The target is 50S ribosomal protein L9 from a Sporichthyaceae bacterium, possibly a single domain of it.

Target sequence: MALEASPVKLNVKAGEAGRLFGSVTEKDVALAVRQAGGPDVDRRRIALADHIKTVGTYKVKVTLHPKVIATINLEVAKA

Starting nanobody, numbered sequentially along its chain: QVQLVESGGGSVQAGGSLRLSCAASGTGVSIKAVGWFRQAPGKEREGVAALYIAFNAPYYADSVKGRFTVSLDNAKNTVYLQMNSLKPEDTALYYCAAATRSVNNLLNPSKYDYWGQGTQVTVSA

This is the structural model for those sequences.
């Protein structure tokens, strides 16, 4: 067993060359944060400059609490 | 089952430092948060500092902010509490605790499923 800080994973439907059929939005990130053991996060507290349209790893700033801002490693992978 | 073993407690003069360790072991569960709590005689248990494990993101009680630091050592499966600028008011039995479910308030002891036996910290004037 490990106490491990780890990427927040999102498995999505993607096609050729890793392009998503849709995009990853702030709502999707908030749900993934909760599933990783974090708090319920208001979508407005998630800083996505552009919605994500390809698989890959992204750094996303999330306000977990008014005084706690974390930069999470978001791993978007083909399901 | 998760087992938590605290160490590093002791006696120190005001202004001194101590580092507490919380070594975790066990199987079959994912730990979402680790928190440090303390209880002084005649007082209720209070949250001191805690960490969301997945994000390595700490949160502190106002009374210790700037003096205490919580950190994670993945290789040793251990969470530390570095306590600097200690005051007599910090005297207490210190516990580490682990939550296996998501936690909105990291300093709420009712959200923690597993507890260590505690380590005494005594700060003399």
């Amino acid at each position: 067993m490990a106490l491990e800080a780890s990427p927040v994973k999102l498995n999505v439907k993607a096609g050729e060359a890793g392009r998503l059929f849709g995009s990853v939005t702030e709502k999707d990130v908030a749900l993934a944060v909760r599933q990783a053991g974090g708090p319920d996060v208001d979508r407005r507290r998630i800083a996505l400059a552009d919605h994500i349209k390809t698989v890959g790893t992204y750094k996303v700033k999330v306000t977990l609490h008014p005084k706690v801002i974390a930069t999470i490693n978001l791993e978007v992978a083909k399901a | 089952q998760v087992q938590l073993v605290e160490s590093g407690g002791g006696s120190v003069q005001a202004g001194g430092s101590l580092r507490l360790s919380c070594a975790a072991s066990g199987t079959g569960v994912s730990i979402k948060a680790v928190g440090w709590f303390r209880q002084a005689p005649g007082k209720e248990r209070e949250g001191v500092a805690a960490l969301y494990i997945a994000f390595n993101a700490p949160y502190y009680a106002d009374s210790v902010k700037g003096r205490f630091t919580v950190s994670l050592d993945n290789a040793k499966n251990t969470v530390y509490l570095q306590m600097n600028s200690l005051k007599p008011e910090d005297t207490a039995l210190y516990y580490c605790a682990a939550a296996t479910r998501s936690v909105n308030n990291l300093l709420n002891p009712s959200k923690y499923d597993y507890w260590g036996q505690g380590t005494q910290v005594t700060v003399s004037a």

All structures and outcomes here come from predictions of the interface, not from measurements.

## Trial 1: Three CDR2 side chains

With the starting design as the baseline, Ile53→Trp, Phe55→Val and Tyr59→Thr lower predicted affinity. The variant has no reliable pose, so only the old contacts offer clues. Binder Phe55 sits among target Val8, Val33, Leu64 and Ile72, a hydrophobic patch that valine may be too short to fill. Binder Ile53, against target Leu3 and Glu4, and binder Tyr59, against target His65 and Val68, could also matter.

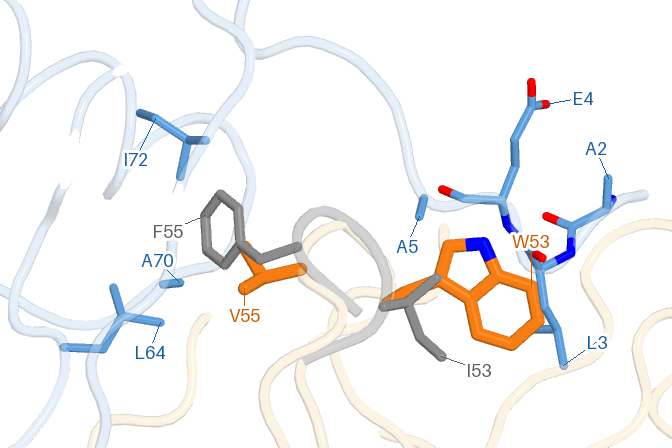
Phe55→Val and Ile53→Trp are overlaid on the earlier pose, with old side chains gray, new ones orange and target residues, including Leu3, Leu64 and Ile72, blue. Each close-up shows one of several predicted models, with close polar atoms joined by dashes; the text counts only contacts that most of the models share.

## Trial 2: Two phenylalanines and a threonine

With Tyr59→Phe, Val103→Thr and Asn104→Phe in place, the target is predicted to be engaged worse than by the starting design. Binder Asn104 originally rests on target Pro39 and hydrogen-bonds to the backbone of target Asp40. A phenylalanine side chain cannot make that bond, a plausible cost, although the variant's placement is uncertain.

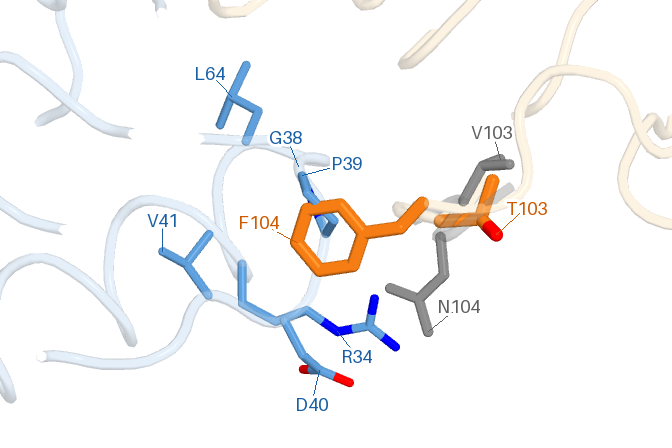
Asn104→Phe and Val103→Thr are overlaid on the earlier pose beside target Arg34, Pro39 and Asp40.

## Trial 3: Aliphatic residues in CDR2

Under Tyr52→Ile, Ile53→Leu and Phe55→Leu, modelled binding is worse than for the starting design. Binder Tyr52 originally covers target Gly38, Pro39 and Leu64, next to the patch that binder Phe55 fills. No dependable pose emerges, but the result suggests that hydrophobicity alone cannot replace the shapes of these side chains.

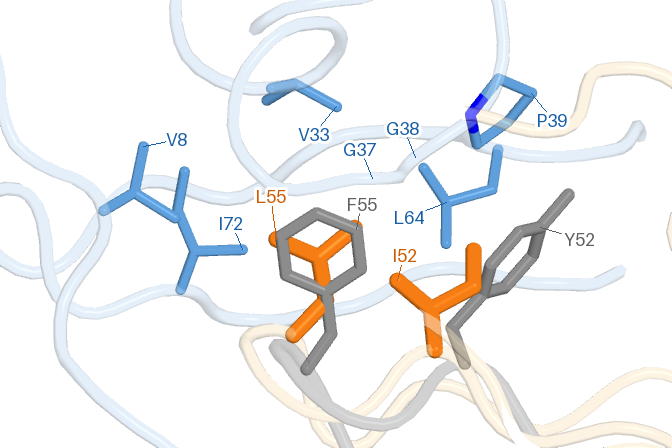
Phe55→Leu and Tyr52→Ile appear with target Val8, Val33, Pro39 and Leu64.

## Trial 4: Similar shapes in CDR1

Here Val29→Thr and Lys32→Arg are examined. Predicted binding is diminished relative to the starting design, where binder Val29 only grazes target Met1 and binder Lys32 lies against target Gly37. The variant cannot be placed reliably, and these sparse contacts do not explain the loss.

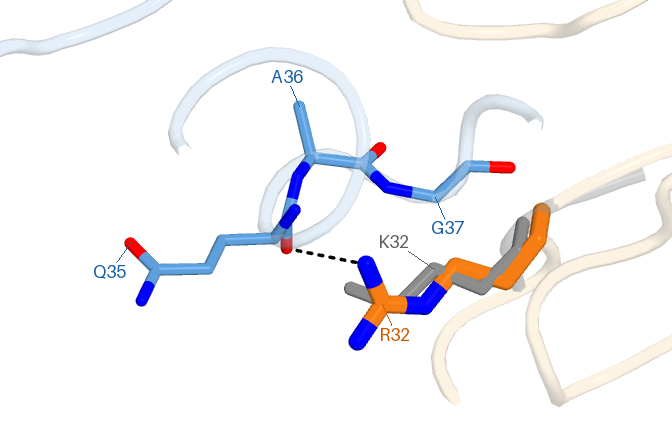
Lys32→Arg is shown beside target Gln35, Ala36 and Gly37.

## Trial 5: Larger residues in all three loops

If Ile31→Tyr, Ala54→Ile and Val103→His are tested, they are expected to come out behind the starting design. Binder Ala54 lies against target Ala36 and shares a backbone hydrogen bond with target Ser6, while binder Ile31 touches target Met1 and Leu3. A branched isoleucine or a bulky tyrosine may fit poorly there, though the new pose is unresolved.

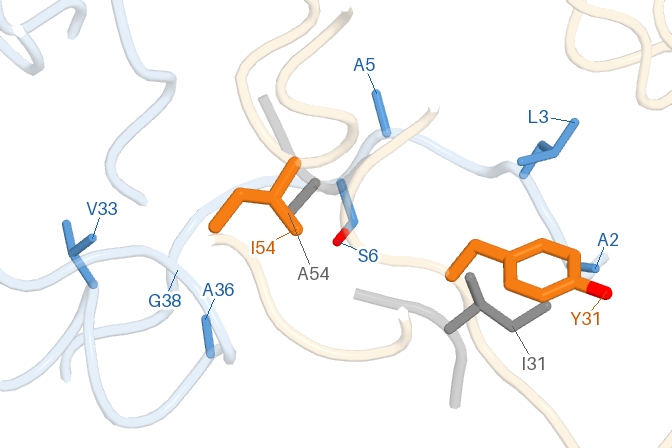
Ala54→Ile and Ile31→Tyr appear with target Leu3, Ser6 and Ala36.

## Trial 6: Neighbours in CDR1

With the starting design as the baseline, Ile31→Tyr and Lys32→Thr lower computed affinity. They replace side chains that touch the target's N-terminus and its Gly37, respectively, and leave no trustworthy pose. Both variants with binder Tyr31 fare worse, which casts suspicion on the ring, but neither isolates it.

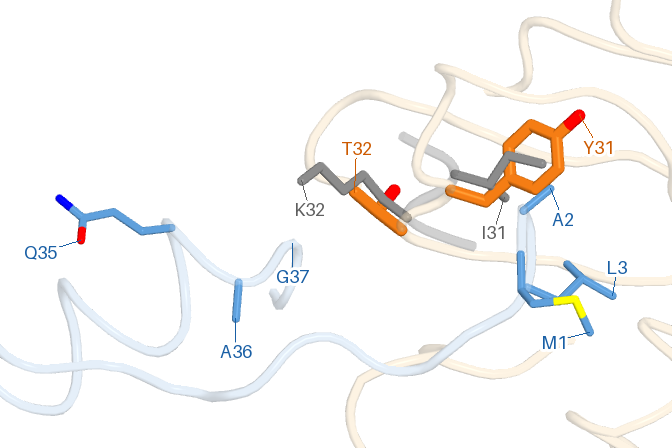
Ile31→Tyr and Lys32→Thr are drawn with target Met1, Leu3 and Gly37.

## Trial 7: Positions 30, 31 and 54

With Ser30→Arg, Ile31→Val and Ala54→Asn in place, the target is predicted to be engaged better than by the starting design. Binder Ser30 has no stable contact, whereas Arg30 hydrogen-bonds to the backbone of target Glu4. Binder Val31 stays against target Leu3 and adds a backbone bond to target Ala2. Binder Asn54 bonds to target Ser6 and to the backbones of both Ser6 and target Ala36.

Exposed backbone offers polar partners, and satisfying them probably outweighs some lost packing on target Glu4. All three substitutions carry forward.

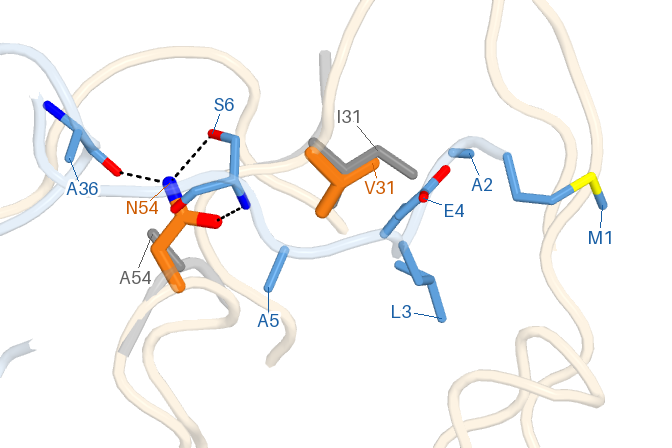
Ala54→Asn and Ile31→Val appear with target Ala2, Leu3, Ser6 and Ala36.

## Trial 8: Rearranging charge

Under Gly26→Thr, Arg30→Asp and Asn54→Arg, predicted binding is worse than for the best design so far. The pose is uncertain. Aspartate cannot donate a hydrogen bond to the backbone of target Glu4, and arginine is probably too long to reproduce asparagine's bridge between target Ser6 and Ala36.

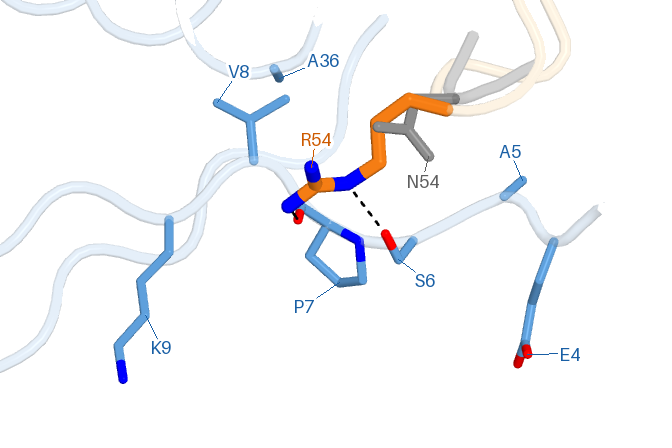
Asn54→Arg is shown with target Ser6, Pro7 and Ala36.

## Trial 9: Rings in CDR3

Here Ser102→Tyr and Asn104→His are examined. Modelled binding is greatly diminished relative to the best design so far. In that design, binder Ser102 bonds to the backbone of target Arg34, and binder Asn104 to both backbone and side chain of target Asp40. Rings may crowd this close approach, but there is no reliable pose to confirm it.

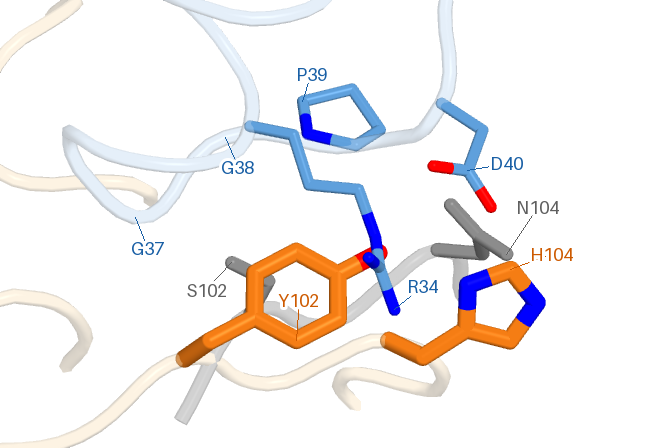
Ser102→Tyr and Asn104→His appear beside target Arg34, Pro39 and Asp40.

## Trial 10: A lysine and an aspartate

If Tyr52→Lys and Ser102→Asp are tested, they are expected to come out far behind the best design so far. They remove a ring lying on target Gly38 and Pro39 and a hydroxyl near the backbone of target Arg34. Burying charges against this stretch could be costly, although the new contacts are unknown.

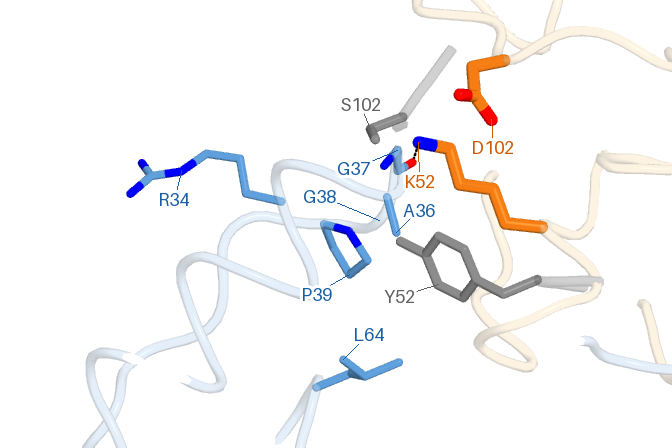
Tyr52→Lys and Ser102→Asp are drawn with target Arg34, Gly38 and Pro39.

## Trial 11: Two aromatics and a glycine

With the best design so far as the baseline, Val29→Phe, Val34→Gly and Asn54→Tyr lower predicted affinity. Binder Tyr54 reaches target Pro7 and Val8 and bonds to the Pro7 backbone, but gives up the bonds to target Ser6 and Ala36. Binder Phe29 and Gly34 make no lasting contact, and binder Val31 loses target Ala2. The added packing apparently does not repay these losses.

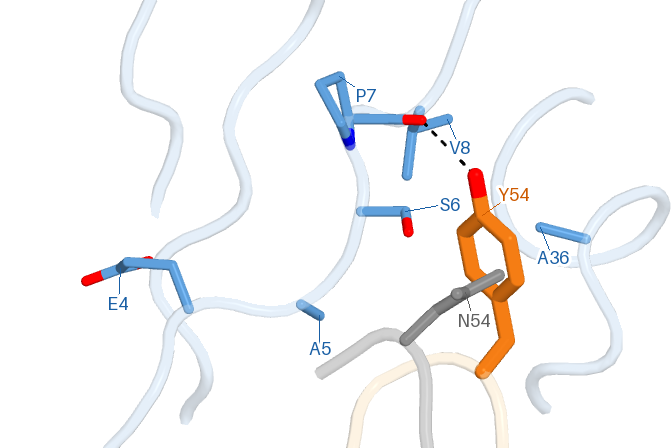
Asn54→Tyr appears with target Ser6, Pro7, Val8 and Ala36.

## Trial 12: Two arginines and a phenylalanine

With Gly26→Arg, Lys32→Phe and Ser102→Arg in place, modelled engagement is worse than by the best design so far. Binder Arg102 gains a salt bridge to target Asp40 but sits near the like charge of target Arg34, while binder Asn104 loses one bond to Asp40. Binder Phe32 lacks lysine's bond to the target Gln35 backbone, and binder Arg26 only brushes target Met1. Repulsion and lost bonds may together outweigh the salt bridge.

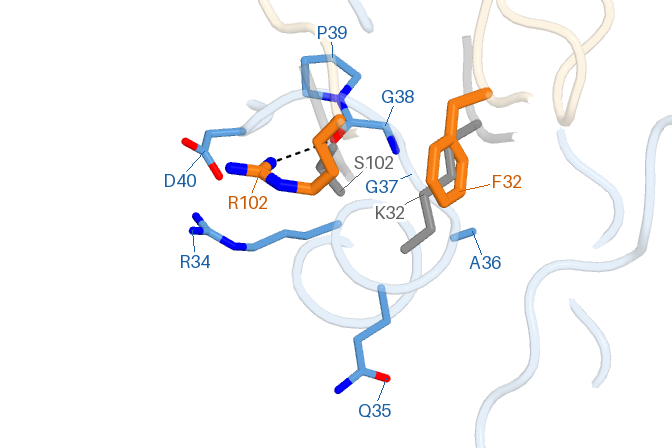
Ser102→Arg and Lys32→Phe are shown with target Arg34, Gln35, Gly37 and Asp40.

## Trial 13: Glycine and glutamate in CDR3

Under Ser102→Gly and Lys111→Glu, predicted binding is better than for the best design so far. Serine's bond to target Arg34 disappears, as does binder Lys32's bond to target Gln35, but binder Val103 gains a backbone-to-backbone bond with target Gly37. Glycine may let CDR3 settle against the target loop. Binder residue 111 makes no persistent contact before or after, though its charge reversal could act indirectly. Both substitutions carry forward.

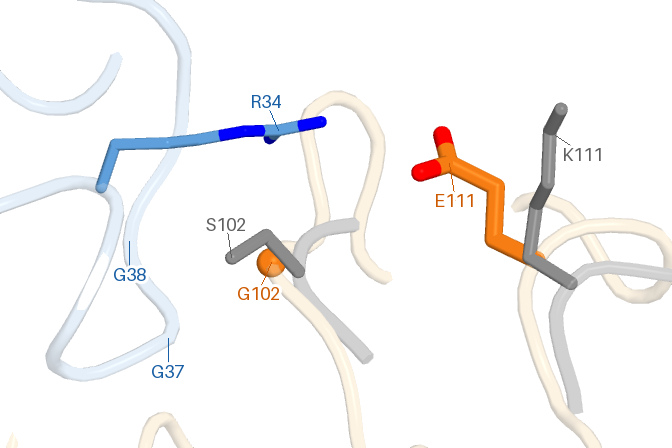
Ser102→Gly and Lys111→Glu are drawn with target Arg34, Gly37 and Gly38.

## Trial 14: Positions 26, 32 and 102

Here Gly26→Arg, Lys32→Arg and Gly102→Val are examined. Computed binding is sharply diminished relative to the best design so far, and no clear pose results. Binder Gly102 skims target Arg34, Gly37 and Gly38, so valine might push the loops apart. Each arginine also appears in an earlier losing variant, leaving the cause open.

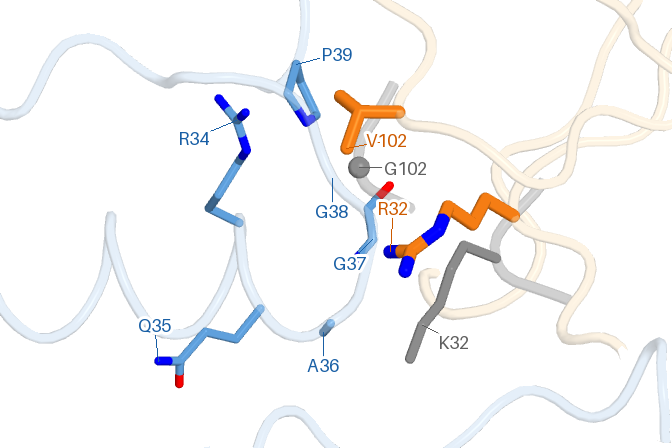
Lys32→Arg and Gly102→Val appear beside target Arg34, Gln35 and Gly37.

## Trial 15: Positions 59 and 104

If Tyr59→Asp and Asn104→Val are tested, they are predicted to fall far behind the best design so far. Binder Asn104 by now hydrogen-bonds to target Arg34 and Asp40, whereas valine makes neither bond and hardly reaches target Pro39. Binder Asp59 keeps contact with target Val68 but loses His65. Both the missing polar bonds and the missing ring plausibly contribute.

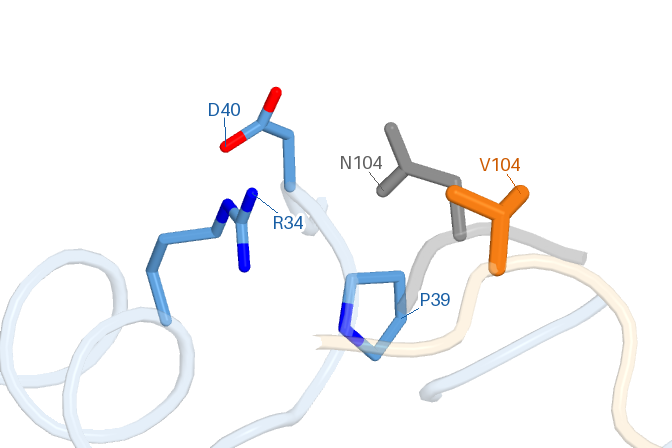
Asn104→Val is shown with target Arg34, Pro39 and Asp40.

## Trial 16: Positions 30 and 52

With the best design so far as the baseline, Arg30→Lys and Tyr52→Thr greatly lower predicted affinity. In that design, binder Arg30 bonds to target Ser6, and binder Tyr52 spans target Gly37, Gly38, Pro39 and Leu64. The variant's pose is unsettled, but threonine probably cannot cover this surface, and lysine may not match arginine's bonding geometry.

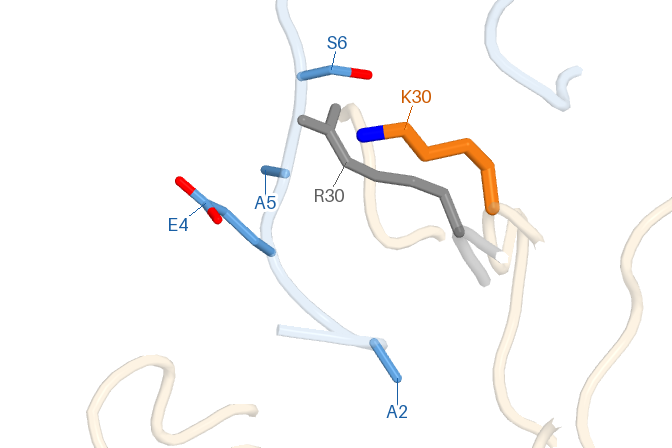
Arg30→Lys is overlaid on the earlier pose near target Glu4 and Ser6.

## Trial 17: Two proline changes and an alanine

With Gly26→Ala, Pro58→Val and Leu106→Pro in place, the target is predicted to be engaged far better than by the best design so far. Binder Ala26 rests against target Ala2, which glycine only grazes. Binder Pro106, unlike leucine, contacts target His65, and binder Tyr52 gains packing and a hydrogen bond there too. Binder Val58, like proline, merely brushes target Val68.

The fuller contact around His65 may outweigh lost backbone bonds to target Ala2 and Leu3, though no single substitution can be credited. All three are kept.

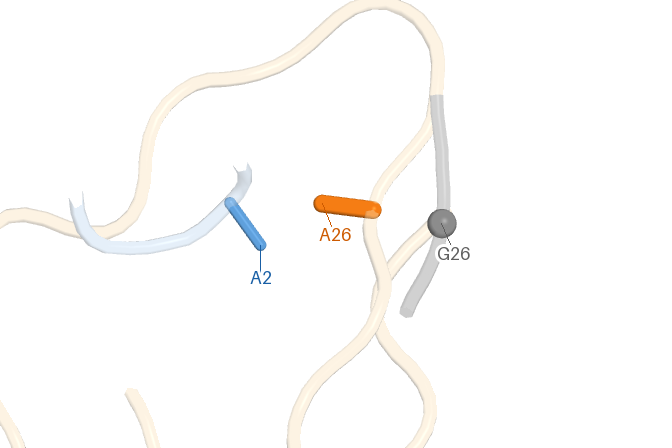
Gly26→Ala appears beside target Ala2.

## Trial 18: Polar groups in CDR2

Under Asn54→Thr, Phe55→Tyr and Tyr59→Arg, modelled binding is far worse than for the best design so far. Binder Thr54 retains the bonds to the target backbone but loses packing on target Ser6. Binder Tyr55 bonds to the target Val33 backbone while losing target Ala36 and Ala70. Binder Arg59 bonds to target His65, but binder Tyr52 loses both His65 and target Leu64. The new hydrogen bonds seem a poor trade for close packing.

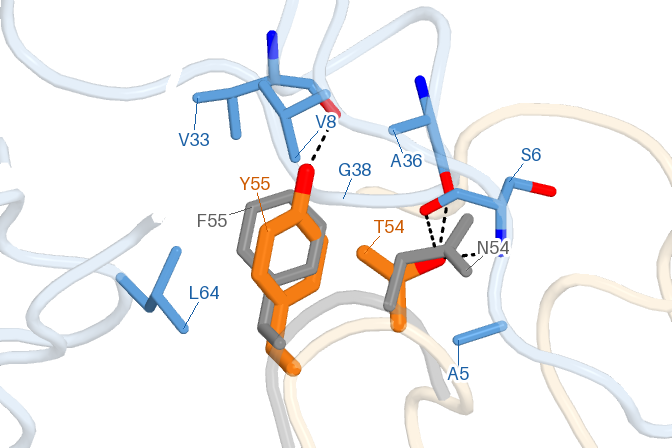
Phe55→Tyr and Asn54→Thr are drawn with target Ser6, Val8, Val33 and Leu64.

## What the predictions favor

The best design overall comes from trial 17 and is predicted to bind far better than the start. It carries Gly26→Ala, Ser30→Arg, Ile31→Val, Ala54→Asn, Pro58→Val, Ser102→Gly, Leu106→Pro and Lys111→Glu.

Final sequence: QVQLVESGGGSVQAGGSLRLSCAASATGVRVKAVGWFRQAPGKEREGVAALYINFNAVYYADSVKGRFTVSLDNAKNTVYLQMNSLKPEDTALYYCAAATRGVNNPLNPSEYDYWGQGTQVTVSA

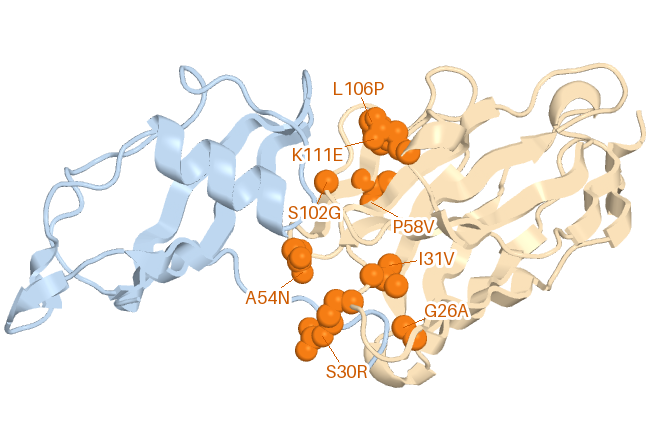
The final complex shows the target in pale blue and the binder in pale orange, with side chains that differ from the start as orange spheres.

The predictions favor an aromatic centre, with binder Phe55 in the hydrophobic patch around target Val8, Val33, Leu64 and Ile72, and binder Tyr52 across target Gly37 to Pro39. Binder Tyr52, Tyr59 and Pro106 gather around target His65, while the nonpolar binder residues Ala24, Ala26, Val31, Ile53 and Leu72 hold target Ala2 and Leu3.

Around that centre, they favor hydrogen bonds, many to exposed backbone. Binder Arg30 reaches target Glu4 and Ser6, binder Lys32 reaches target Gln35, binder Asn54 bridges target Ser6 and Ala36, and binder Asn104 links target Arg34 and Asp40. Glycine at binder position 102 appears to leave room for the backbones to meet.

They disfavor variants that shrink the CDR2 aromatics, add a hydroxyl to Phe55, replace Asn54 or Asn104, or put bulk at binder positions 31 or 102. Every trial combines substitutions, so each of these single-position preferences remains an inference.